# Mutations in an antibody against an HxlR family regulator

The target was an HxlR family transcriptional regulator from Bacillota. Its site was mostly helical, mixing hydrophobic and charged side chains.

Target sequence: MSKLKEEYSYSLDIYMDLIGGKWKLRILYHLSNGTKRFGELKKLLGSITEKTLTQQLRELEQDKLIIRTVYNEVPPRVEYSMAEYCTDLLPIFKEICIWSIKYAKDNNIQINS

Starting antibody Fv: VH: EVQLVQSGAEVKKPGESLKISCKGSGYNLSKHYAAWVRQMPGKGLEWMGMIYLKRSITRYSPSFQGQVTISADKSITTAYLQWSSLKASDTAMYYCARYLWPFESESDYWGQGTLVTVSS VL: DIVMTQTPLSSPVTLGQPASISCRSSQSLLNGFGHMDLSWLQQRPGQPPRLLIYKASNRASGVPDRFSGSGAGTDFTLKISRVEAEDVGVYYCMQDLMYPYTFGGGTKVEIK

Numbering runs sequentially along each chain. All structures were computed, and each effect came from comparing modelled interfaces rather than from measurement.

In the starting model, which was the first baseline, heavy CDR-H2 faced target D88 and E95, and CDR-H3 lay against target Y29, L90, F93 and K94. The light chain's contacts included target Y29, I98 and I101.

## Round 1: light S28Y

Introducing light S28Y was predicted to leave binding intact. This CDR-L1 serine grazed target I111 and S113, and the larger tyrosine only brushed I111 and N112. The added ring found no firm contact, and serine stayed.

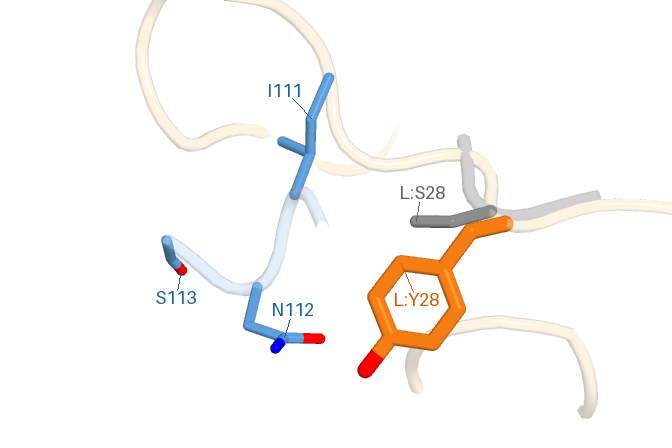
Light S28Y, with the old side chain gray, the new one orange, and target I111, N112 and S113 blue. In every panel, a dashed line is a polar contact in that particular model; only those that persist from model to model count as bonds in the text.

## Round 2: light D96G

Light D96G raised predicted affinity. The CDR-L3 aspartate had scarcely reached target K94, whereas glycine hydrogen-bonded to it through the backbone. Heavy F103 gained packing against target Y29, F93 and K94, while heavy Y99 lost its contacts with K94 and heavy K31 left target L90. Removing the carboxylate may have let the loops settle differently around the lysine. The mutation entered the baseline.

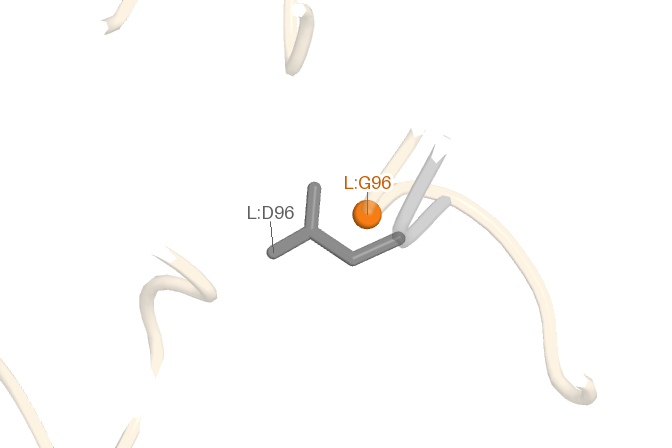
Light D96G, with no target residue near enough to show.

## Round 3: heavy L29I

Heavy L29I made no appreciable difference to modelled complex formation. Neither isomer held a contact with the target from this CDR-H1 position, so the similar result was unsurprising. Leucine remained.

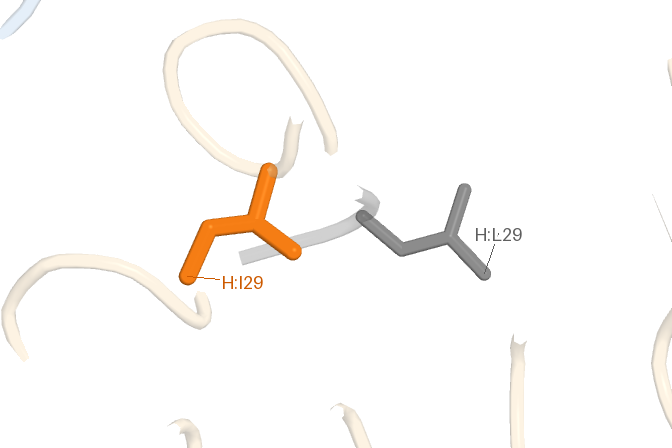
Heavy L29I, with no target residue in drawing range.

## Round 4: light L97W

The light L97W change hurt predicted binding. In CDR-L3, leucine rested against target I101 and made a backbone hydrogen bond to K94. Tryptophan kept both and also pressed on target K94, C97 and I98. However, heavy F103 lost target F93 and C97, and light M98 lost I101. The bulky indole apparently gained contact at its neighbours' expense, and it was discarded.

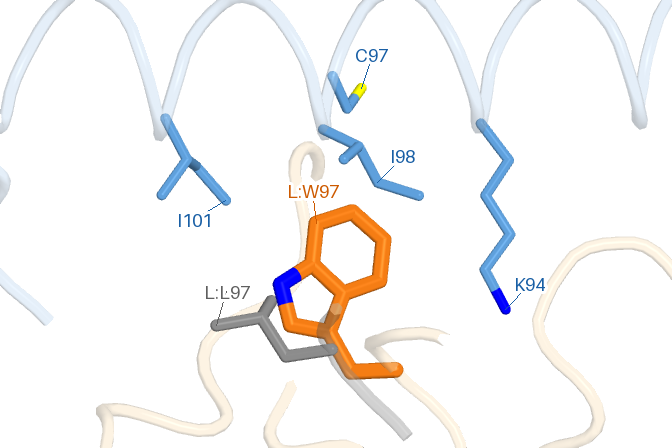
Light L97W with target K94, C97, I98 and I101.

## Round 5: heavy K54R

Introducing heavy K54R left computed binding about the same. Both CDR-H2 residues lay against target D88 and formed a salt bridge with it, although arginine lacked lysine's hydrogen bond to target T87. The shared positive charge seemed sufficient, and the baseline kept lysine.

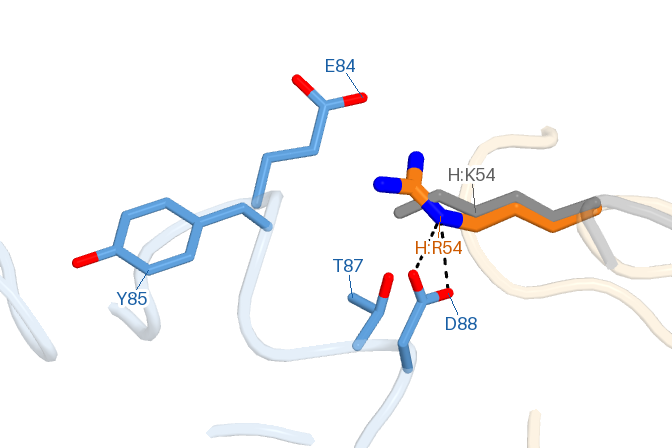
Heavy K54R with target E84, Y85, T87 and D88.

## Round 6: light H35D

The effect of light H35D was a rise in predicted affinity. Histidine and aspartate at this CDR-L1 position each touched target Y29 and hydrogen-bonded to it. Elsewhere, heavy W101 gained contact with target T87. A carboxylate may have accepted the tyrosine's hydroxyl proton in a stronger hydrogen bond, though the contacts alone did not establish this. The mutation was carried forward.

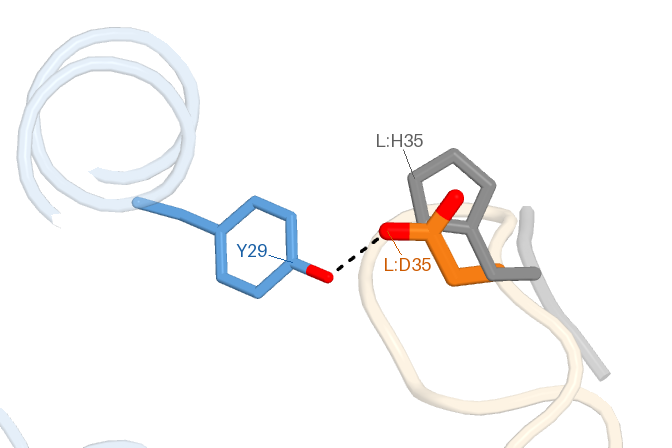
Light H35D beside target Y29.

## Round 7: light L97H

For light L97H, the modelled consequence was a loss of binding. Histidine still met target I101, but the backbone hydrogen bond to K94 disappeared. A polar ring was probably also a poorer partner than leucine for the target's isoleucine. Leucine was retained.

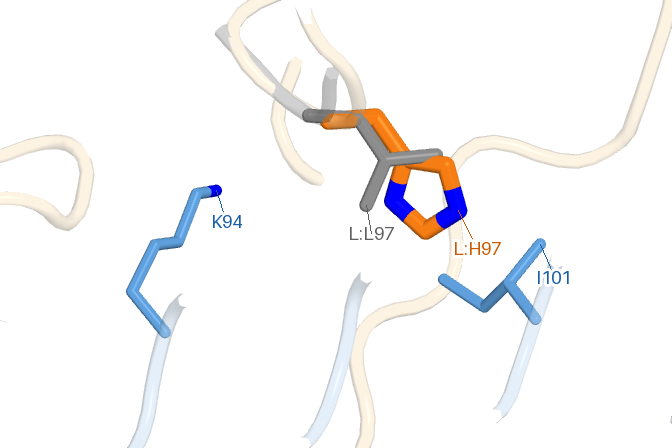
Light L97H with target K94 and I101.

## Round 8: heavy S30P

The heavy S30P change was neutral for predicted binding. Neither the baseline's serine nor proline engaged the target steadily. CDR-H1 appeared to tolerate the more constrained backbone without benefiting, and the baseline stood.

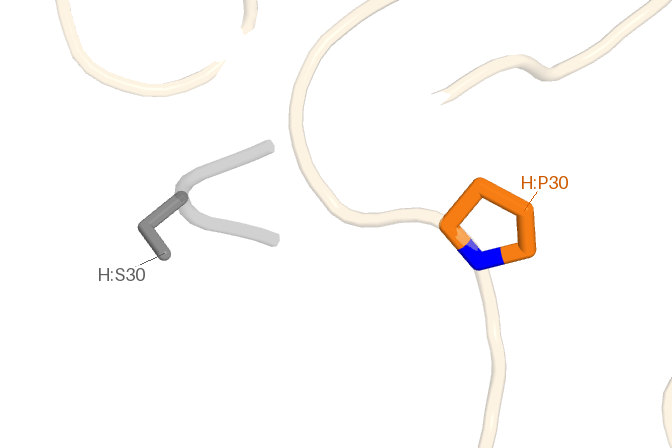
Heavy S30P, with the old binder overlaid on the new pose and no target residue close enough to show.

## Round 9: heavy E104S

Introducing heavy E104S was predicted to preserve binding. This CDR-H3 position had no lasting target contact before or after. Light Y99 gained packing against target K94, while heavy W101 lost its contact with T87 and its hydrogen bond to the target S32 backbone. The charge seemed dispensable, but serine was not adopted.

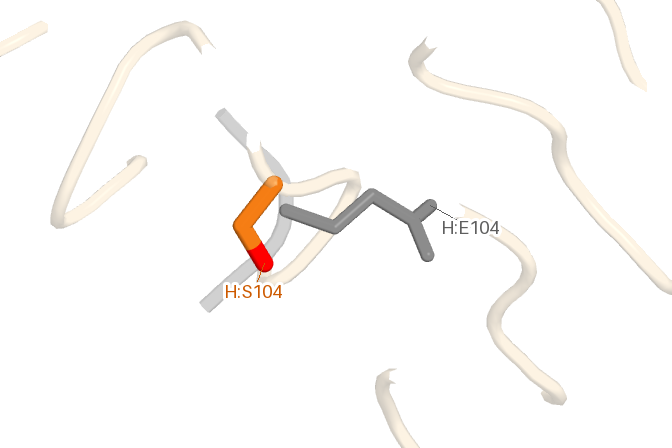
Heavy E104S, with no target residue nearby to draw.

## Round 10: light F33V

Light F33V lowered computed affinity. The CDR-L1 phenylalanine had spanned target L25, R26, Y29 and C97, whereas valine reached only Y29 and F93. Heavy K31 and R55 gained contacts as heavy W101 lost some. The short side chain probably covered too little of this patch, and phenylalanine stayed.

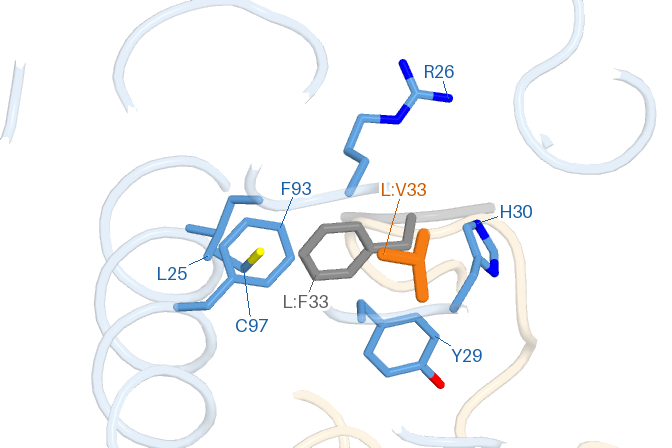
Light F33V with target L25, R26, Y29, H30, F93 and C97.

## Round 11: light L97Y

The consequence of light L97Y was a large loss in predicted binding. Tyrosine kept contact with target I101 but lost the backbone hydrogen bond to K94. Light M98 also left target I98, and heavy W101 lost its bond to target S32. Since tryptophan had fared poorly even with the K94 bond intact, an awkward fit for aromatic rings was the likelier common cause. The baseline kept leucine.

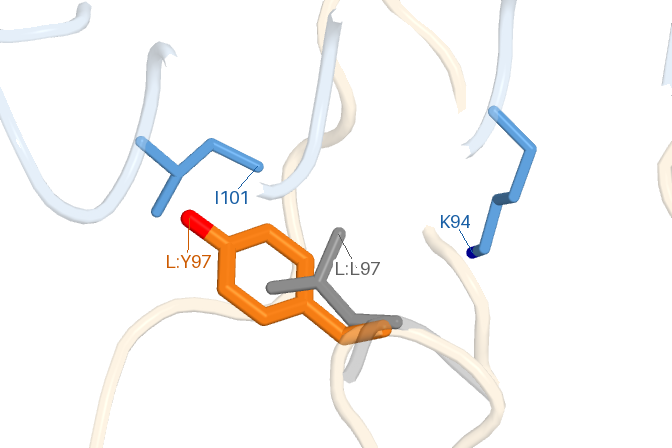
Light L97Y with target K94 and I101.

## Round 12: light Y99T

The light Y99T change badly hurt modelled binding. The CDR-L3 tyrosine had lain against target I98, which threonine hardly reached. Light M98 lost I98 as well, and heavy W101 lost target S32 and T87. Uncovering the hydrophobic isoleucine plausibly explained much of the penalty, and the mutation was dropped.

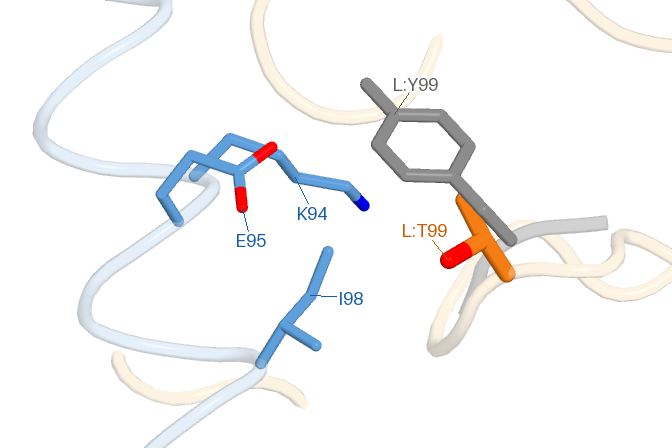
Light Y99T with target K94, E95 and I98.

## Round 13: light G96F

Introducing light G96F left predicted binding essentially unchanged. Phenylalanine made the same backbone hydrogen bond to target K94 as glycine. This suggested that the gain in round 2 came from removing aspartate rather than from glycine's small size or flexibility. Glycine remained.

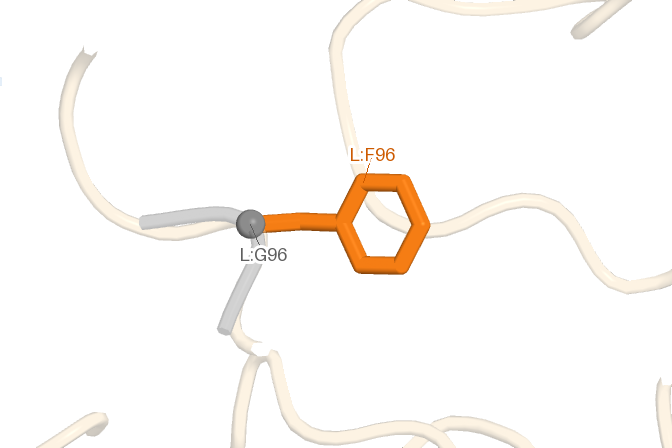
Light G96F, with no target residue close enough to appear.

## Round 14: heavy D108W

Heavy D108W raised modelled affinity. Neither residue at this CDR-H3 position made steady contact with the target. Heavy K31 gained packing against target T87, and heavy R55 against D88. Heavy W101 exchanged target S32 and T87 for Y29, while heavy P102 lost K94. An indirect effect on loop shape was possible, but the contacts gave no clear explanation. Tryptophan joined the baseline.

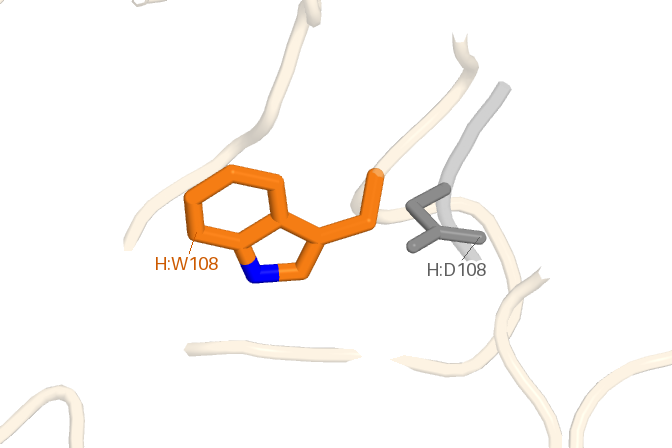
Heavy D108W, with no target residue within drawing distance.

## Round 15: light D37G

For light D37G, the predicted result was a large loss of binding. The CDR-L1 aspartate had only skimmed target K94, and glycine held no contact. Yet heavy W101 lost its packing against target Y29, F93 and K94, while heavy P102 and F103 picked up K94 and Y29, respectively. Aspartate may have balanced the lysine's charge and helped position CDR-H3. It was retained.

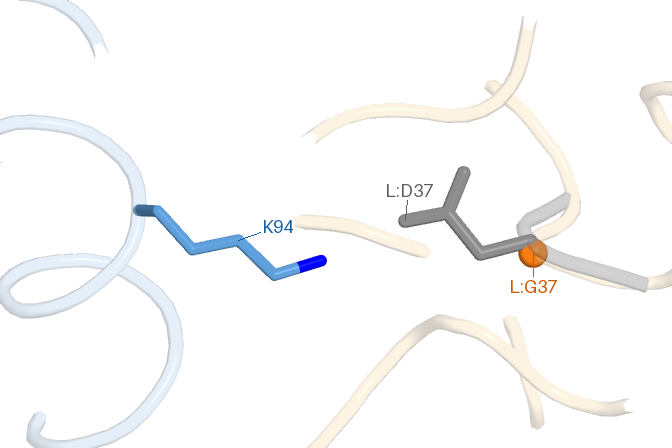
Light D37G near target K94.

## The resulting design

The best design carried light D96G + light H35D + heavy D108W, and its predicted binding was far better than that of the start.

Final sequence: VH: EVQLVQSGAEVKKPGESLKISCKGSGYNLSKHYAAWVRQMPGKGLEWMGMIYLKRSITRYSPSFQGQVTISADKSITTAYLQWSSLKASDTAMYYCARYLWPFESESWYWGQGTLVTVSS VL: DIVMTQTPLSSPVTLGQPASISCRSSQSLLNGFGDMDLSWLQQRPGQPPRLLIYKASNRASGVPDRFSGSGAGTDFTLKISRVEAEDVGVYYCMQGLMYPYTFGGGTKVEIK

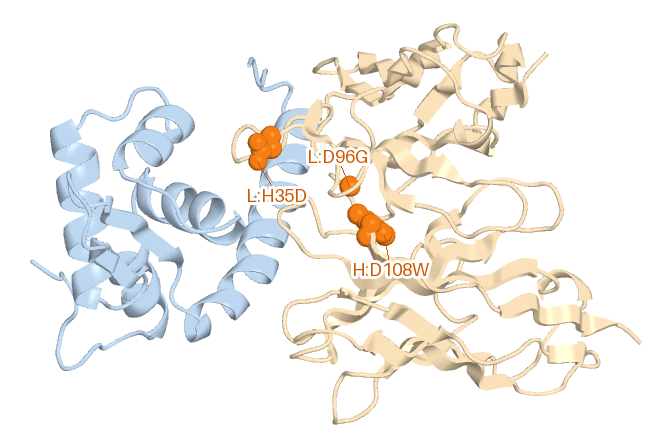
The final complex, with the target pale blue, the binder pale orange and side chains differing from the start as orange spheres.

## What the predictions favored

The confidently modelled final interface centred on target Y29 and K94. The predictions favored broad aromatic cover around Y29, supplied by light F33 and heavy W101, with hydrogen bonds from light N31 and D35. Target K94 was held by the backbone of light 96 and 97, and either glycine or phenylalanine served at 96.

Target I98 and I101 were best met by tyrosine at light 99 and leucine at light 97, alongside light M98. The acidic target residues E84, D88 and E95 paired with positive side chains at heavy 31, 54, 55 and 59. Aspartate at light 37 and tryptophan at heavy 108 were favored despite little or no direct contact.

The predictions argued against aspartate at light 96, aromatic rings at light 97, small replacements for the rings at light 33 and 99, and removal of the side chain at light 37.